Scientist: How does a binder grip a helical surface where isoleucines and a tyrosine lie among charged side chains? That is the problem posed by this EscE/YscE/SsaE family type III secretion system needle protein co-chaperone.

The target is: MPQSPRELLEEELKSVVRDIQAIEDQIANDPPDTTGELLRMREIQRTYRGIAASIKQAIALEDSRSIA

The starting nanobody is: EVQLVESGGGLVQPGGSLTLSCAASGSSISGYVMAWYRQAPGKKRELVAGIGPSGFAYYMDSVKGRFTISRDNAKNSVYLQMNSLRAEDTAVYYCAALRPRGGVTDYWGQGTLVTVSS

Predicted starting complex, target first:
Amino acid sequence: MPQSPRELLEEELKSVVRDIQAIEDQIANDPPDTTGELLRMREIQRTYRGIAASIKQAIALEDSRSIA
Amino acid sequence: EVQLVESGGGLVQPGGSLTLSCAASGSSISGYVMAWYRQAPGKKRELVAGIGPSGFAYYMDSVKGRFTISRDNAKNSVYLQMNSLRAEDTAVYYCAALRPRGGVTDYWGQGTLVTVSS
Repeated sequence: MPQSPRELLEEELKSVVRDIQAIEDQIANDPPDTTGELLRMREIQRTYRGIAASIKQAIALEDSRSIA
Repeated sequence: EVQLVESGGGLVQPGGSLTLSCAASGSSISGYVMAWYRQAPGKKRELVAGIGPSGFAYYMDSVKGRFTISRDNAKNSVYLQMNSLRAEDTAVYYCAALRPRGGVTDYWGQGTLVTVSS
């Protein structure tokens, strides 16, 4: 069944936040052996944080449209 | 394992447009965050845009409003539409597939050169 636009955005945000946390946990608990691999993980994290920020903005806009 | 091949780079005048394509093979990209990065001569590689599995996109401020990232999971491909190109957009552009769960696994293409010059 199709979800509402807001429900789709919230599910996407939860997934992205989970992935950001998984990367943070890996860096903290089992960091890569090389500086190059650590920088790659930081680049991936930056991409995911950017996606999360964009989703949060989309949710805020959706909420603004719903408030008359 | 995912193999990525970028195409569509070339020489273009300032204000011009190009579409970059990234064709994936080996595995489906449907579960990956896909991204475009670029590296200009003498500079470190930087993120340009990213797109999540459901198609939600993120852009760096320097390209927002001019570039559009998109994906077509059925064609196993990702695109970067670049409009209003500037000299500072000159770089080798790389497509990347980023797997979030189960650790950090990334795949990179070899890059395609975009030159913006008069």

Colleague: It has to cover nonpolar surface while leaving charges paired or solvated. The structures and binding effects we discuss are computed, not measured. Each variant is compared with the template, the best design so far. Numbering runs sequentially along each chain rather than following an antibody scheme.

Scientist: What does Y58F do in the binder's CDR2?

Colleague: It ranks about the same, so the template stays. The ring still covers target G50 and I51 and adds T47, suggesting that the hydroxyl is dispensable.

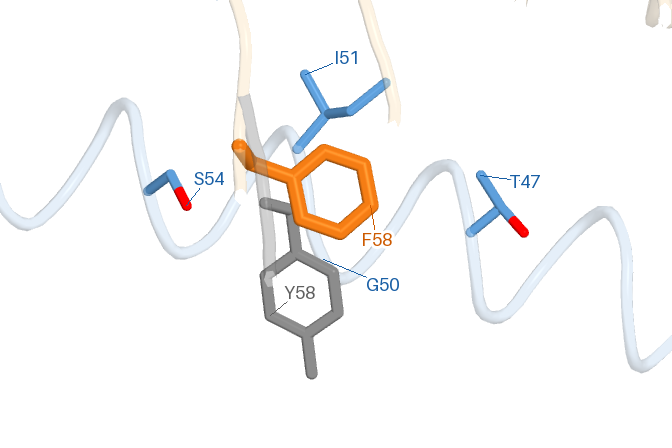
Y58F is shown with the old side chain gray, the new one orange, and target T47, G50 and I51 blue. Dashes in these pictures mark polar contacts in a single prediction; the text follows the consensus of the predictions, so the two can differ.

Scientist: And R101I, in CDR3?

Colleague: Predicted affinity is essentially unchanged. Arginine hydrogen-bonds to target S15 and forms a salt bridge with D19, whereas isoleucine only grazes D19. Repulsion from nearby target R18 may offset what arginine offers.

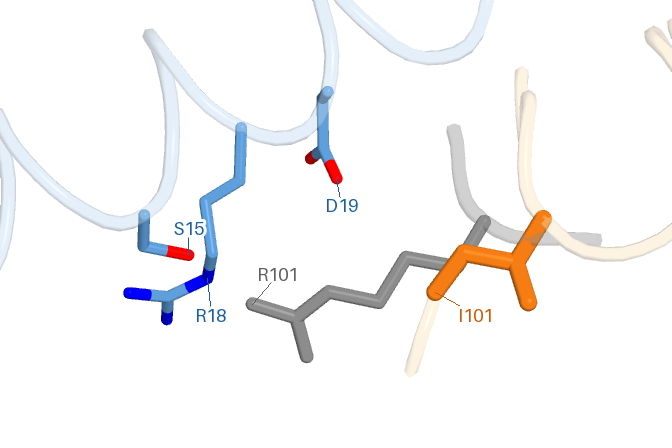
R101I appears with target S15, R18 and D19.

Scientist: What about F56Y+R101H+D106W, across CDR2 and CDR3?

Colleague: That variant ranks lower and is set aside. In the template, F56 lies against target L9, S54, I55 and A58, while R101 and D106 pair with target D19 and R40. The variant cannot be placed reliably, so its contacts are unknown, and no single mutation can be blamed.

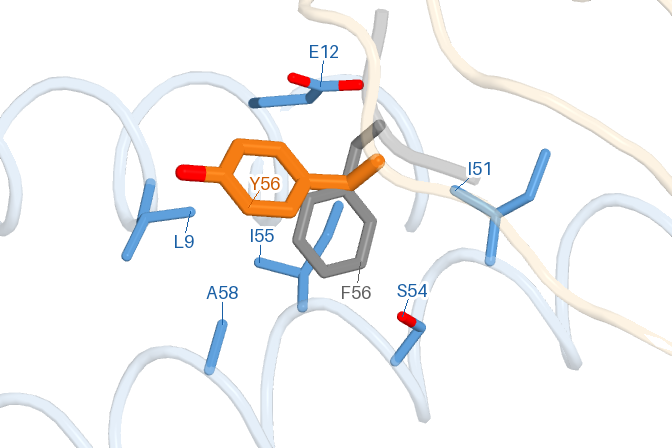
F56Y is drawn with target L9, S54, I55 and A58.

Scientist: How does L98I fare in CDR3?

Colleague: Computed binding holds steady. Leucine rests against target I44, T47 and Y48. Isoleucine keeps only the I44 packing and the backbone hydrogen bond to Y48, which apparently suffice.

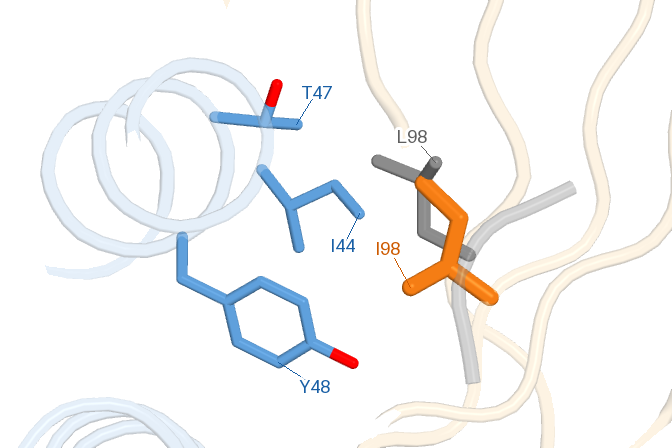
L98I is shown beside target I44, T47 and Y48.

Scientist: What happens with G52K in CDR2?

Colleague: Predicted affinity decreases. Glycine just brushes target E12 and I51, and the lysine variant has no dependable model. A positive charge near E12 sounds attractive, but there are no contacts to explain the loss.

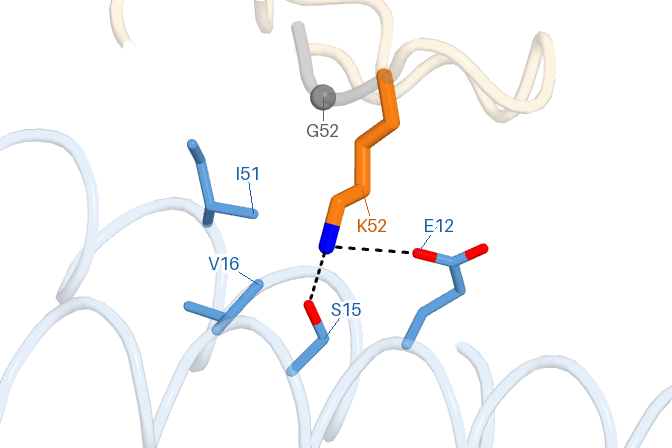
G52K appears with target E12, V16 and I51.

Scientist: And P100Y, in CDR3?

Colleague: It performs much like the template in silico. Proline contacts target D19 and Y48, while tyrosine spans D19, A22 and I23 and hydrogen-bonds to Y48 through its backbone. Binder R101 loses its bonds to target S15 and D19, along with its proximity to R18, so gains and losses may cancel.

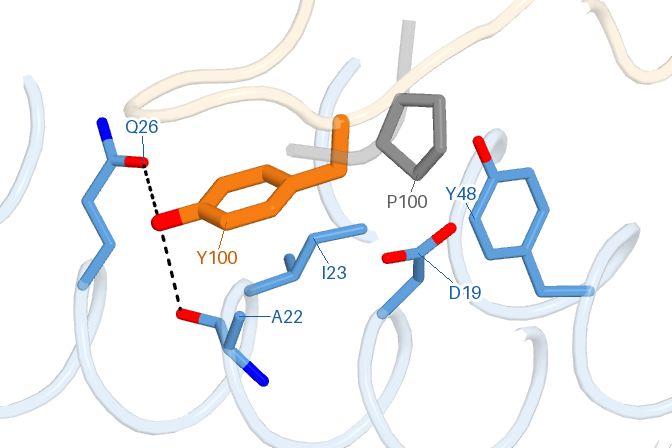
P100Y is drawn with target D19, A22, I23 and Y48.

Scientist: What does G52D do in CDR2?

Colleague: The ranking hardly moves. Aspartate makes fuller contact with target E12 and I51 than glycine does, but its negative charge beside E12 may cancel that benefit.

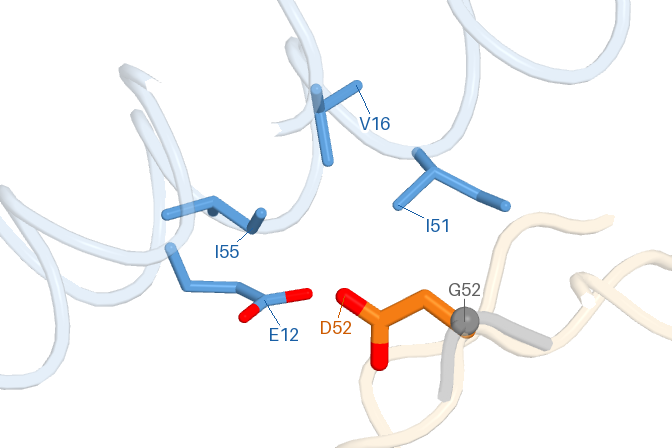
G52D is shown with target E12 and I51.

Scientist: How about R101Y in CDR3?

Colleague: Predicted affinity stays level. The bonds to target S15 and D19 disappear, and tyrosine finds no lasting partner. As with isoleucine, this suggests that arginine contributes little overall.

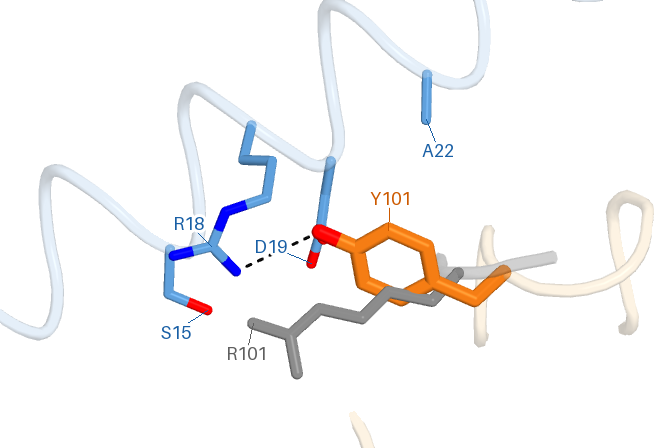
R101Y appears beside target S15, R18 and D19.

Scientist: And D106H, further along that loop?

Colleague: Computed binding is about the same. Aspartate forms a salt bridge with target R40 but sits near negatively charged E37. Histidine hydrogen-bonds to E37, leans on R40 and retains contact with I44. Elsewhere, binder R45 loses its salt bridge to target E43, so this looks like an even trade.

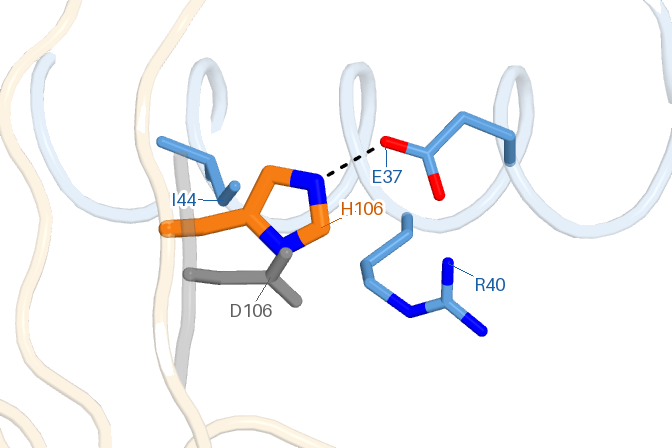
D106H is drawn with target E37, R40 and I44.

Scientist: What does F56Y do alone in CDR2?

Colleague: It ranks alongside the template. The ring keeps its contacts with target L9, S54, I55 and A58 and adds hydrogen bonds to the side chain and backbone of target S54. These may only repay the cost of taking the hydroxyl out of water.

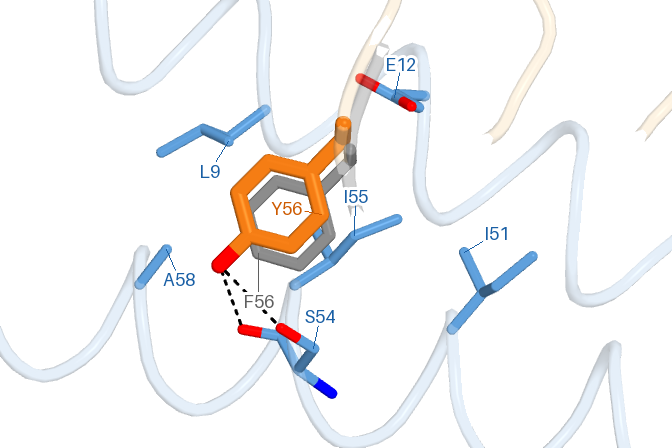
F56Y is shown among target L9, S54, I55 and A58.

Scientist: What about V33I+S54D+G103D, with a mutation in each CDR?

Colleague: It underperforms in silico. In the template, V33 contacts target Y48 and I51, binder S54 hydrogen-bonds to target E12, and G103 skims target Q26. The variant has no trustworthy pose. Repulsion between D54 and target E12 is plausible, but the mutations are not separated.

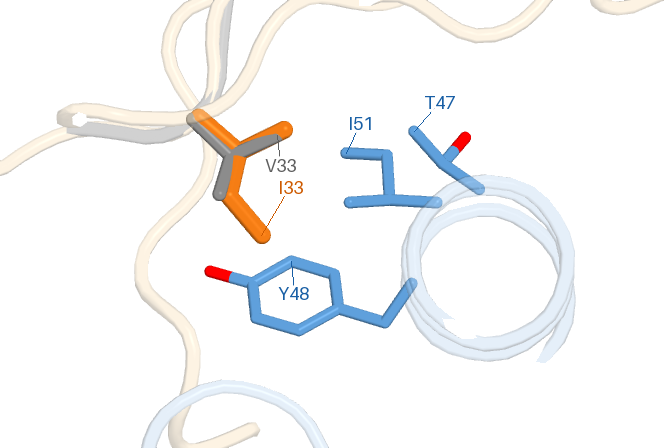
V33I is shown with target T47, Y48 and I51, with the variant laid onto the template's pose.

Scientist: And Y58H, in CDR2?

Colleague: Predicted affinity is similar, so the starting design remains the template. Histidine keeps tyrosine's contacts with target G50 and I51 and adds hydrogen bonds to target S54 and the G50 backbone, without evident benefit.

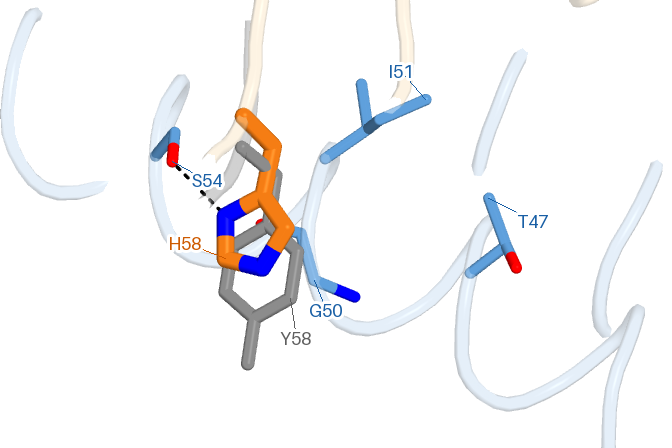
Y58H appears with target G50, I51 and S54.

Scientist: How does P100A fare in CDR3?

Colleague: Predicted affinity increases, and this variant becomes the template. Alanine keeps contact with target D19 and exchanges Y48 for I23, while binder R101 loses its bonds to target S15 and D19. Tyrosine also reaches I23 without a gain, so a small side chain may let the loop settle better.

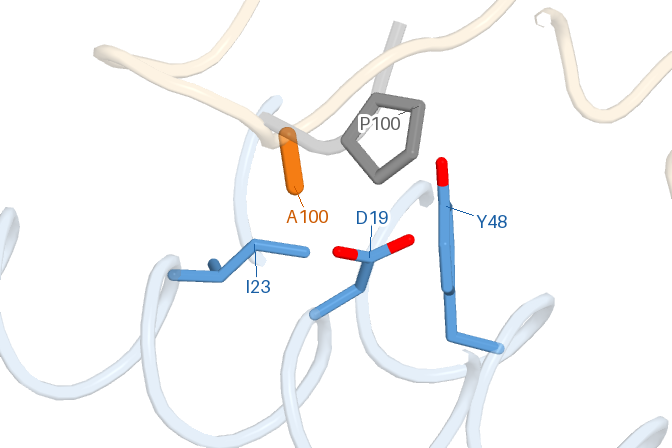
P100A is drawn with target D19, I23 and Y48.

Scientist: What comes of G50W+P53H+Y58S, all in CDR2?

Colleague: Computed binding goes down. Tryptophan presses against target I51 and I55, where glycine only skims T47 and I51, and position 53 remains marginal to target E12. S58 hydrogen-bonds to target S54 but gives up the ring's packing on target G50, I51 and S54. Binder A57 also loses its backbone bond to target S54. Either the lost ring or the added bulk could be responsible.

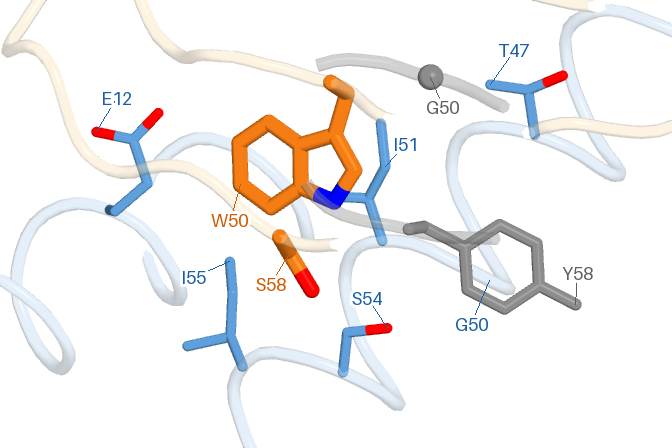
G50W and Y58S are shown with target G50, I51, S54 and I55.

Scientist: And F56V, in the same loop?

Colleague: This mutation is predicted to stabilize the complex and joins P100A in the template. Valine keeps contact with target S54 and I55 but no longer reaches L9 or A58. Binder S54 gains a backbone hydrogen bond to target E12, so the smaller residue may allow the loop to sit differently.

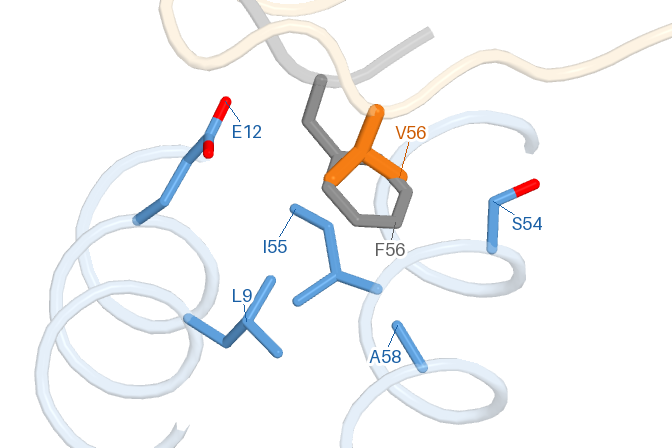
F56V appears with target L9, E12, S54 and I55.

Scientist: What about G50K+G52N+S54E in CDR2?

Colleague: It ranks far lower. The template's glycines lie lightly against target I51 and its surroundings, and binder S54 bonds to target E12 through both side chain and backbone. No reliable pose emerges for the variant. Lysine beside a nonpolar patch or glutamate beside E12 could be costly, though neither is isolated.

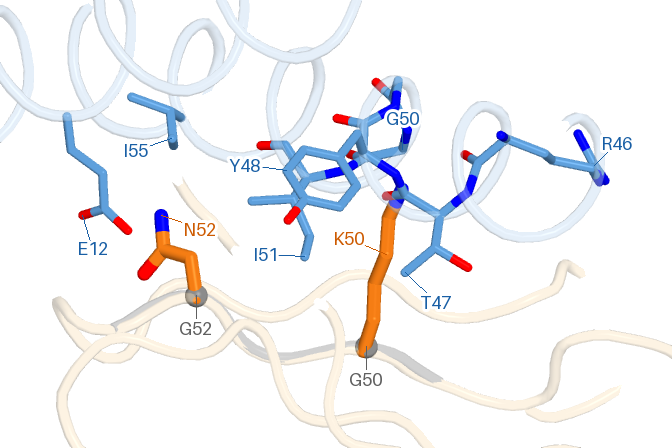
G50K and G52N are drawn with target E12, T47 and I51, with the variant laid onto the template's pose.

Scientist: What does I51F do in the binder's CDR2?

Colleague: It is predicted to destabilize the complex. Both side chains scarcely reach the target's own I51, and binder Y37 gains a hydrogen bond to the backbone of target E43. These contacts do not explain the decline.

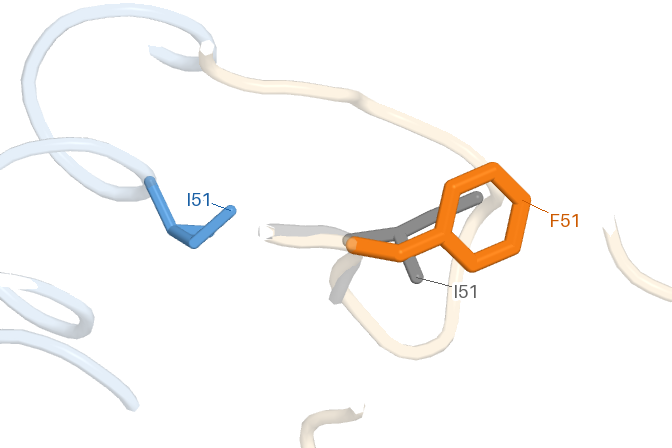
Binder I51F is shown with target I51.

Scientist: And V33Y, in CDR1?

Colleague: Predicted affinity decreases sharply. Tyrosine keeps valine's contacts with target Y48 and I51 and adds V16, while binder R99 and A100 gain interactions with Y48. The added contacts do not account for the loss, though fitting a large ring here may strain the interface.

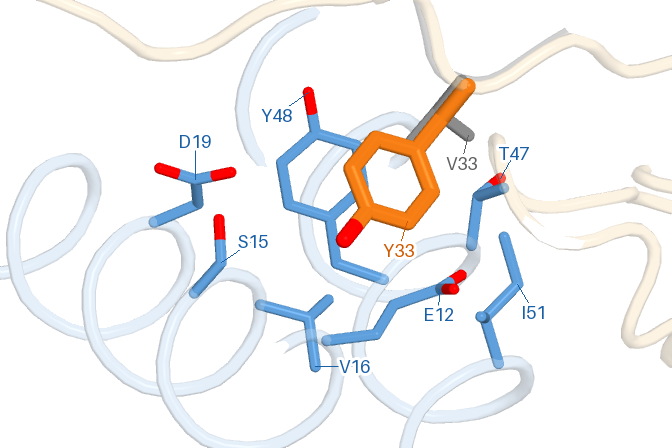
V33Y appears with target V16, Y48 and I51.

Scientist: How does G52L+V56F+A57K fare in CDR2?

Colleague: It outperforms the template in silico and replaces it. Leucine fits against target E12 and I51, which glycine hardly reaches, and the restored F56 regains target L9. K57 only brushes target S54, losing alanine's backbone bond. Binder A100 and V104 gain packing against target Y48 and Q26, respectively. Meanwhile, V33 loses target I51, L98 loses target T47, and binder S54 loses its backbone bond to E12. Leucine filling space is a plausible cause, but the credit belongs to the combination.

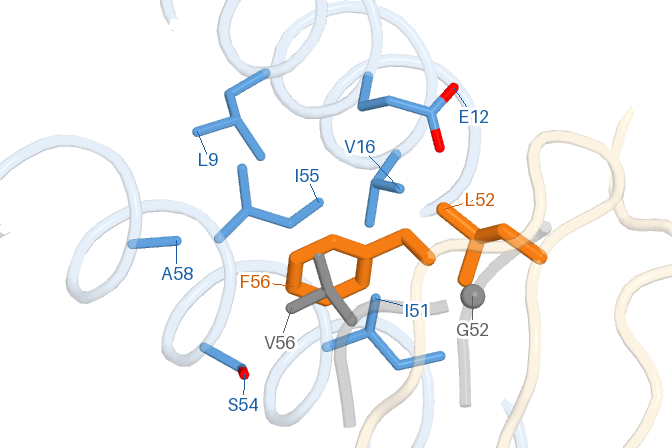
V56F and G52L are drawn with target L9, E12, I51 and I55.

Scientist: Which design is best overall?

Colleague: That variant, which differs from the start by G52L+A57K+P100A. It ranks far higher than the start, and its interface is predicted with confidence.

Its sequence is: EVQLVESGGGLVQPGGSLTLSCAASGSSISGYVMAWYRQAPGKKRELVAGILPSGFKYYMDSVKGRFTISRDNAKNSVYLQMNSLRAEDTAVYYCAALRARGGVTDYWGQGTLVTVSS

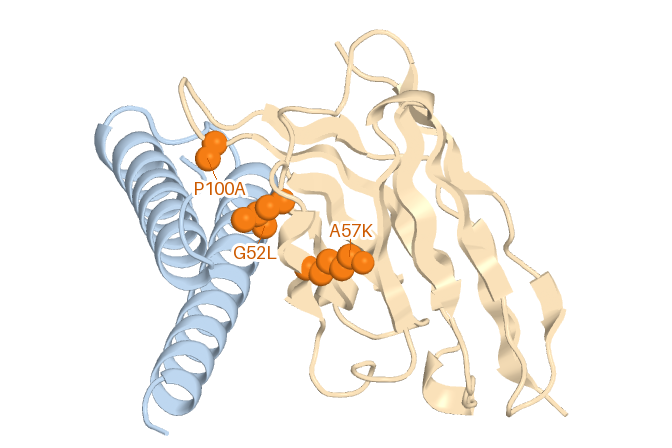
The final complex is shown with the target pale blue, the binder pale orange, and side chains that differ from the start as orange spheres.

Scientist: So what does this target want from a binder?

Colleague: The predictions favor moderately sized nonpolar side chains over its hydrophobic center. Binder V33 and L98 cover target Y48, L98 also covers I44, L52 meets target I51, and V104 lies against target I23 and M41. A small alanine is preferred at binder position 100. Position 56 covers target I55 with valine or phenylalanine, perhaps depending on its neighbors, and position 58 accepts tyrosine, phenylalanine or histidine over target G50 and I51.

Polar partners surround that center in the model. Binder S54 bonds to target E12, framework Y37 and R45 to target T47 and E43, and D106 to target R40, although histidine serves about as well at 106. Position 101 tolerates losing its charge.

The predictions disfavor tyrosine at binder position 33, phenylalanine at 51 and lysine at 52. With less certainty, since these occur only in combinations, they also argue against large residues at 50 and acidic ones at 54. Overall, they favor side chains that fit the available space over those that simply add contacts or hydrogen bonds.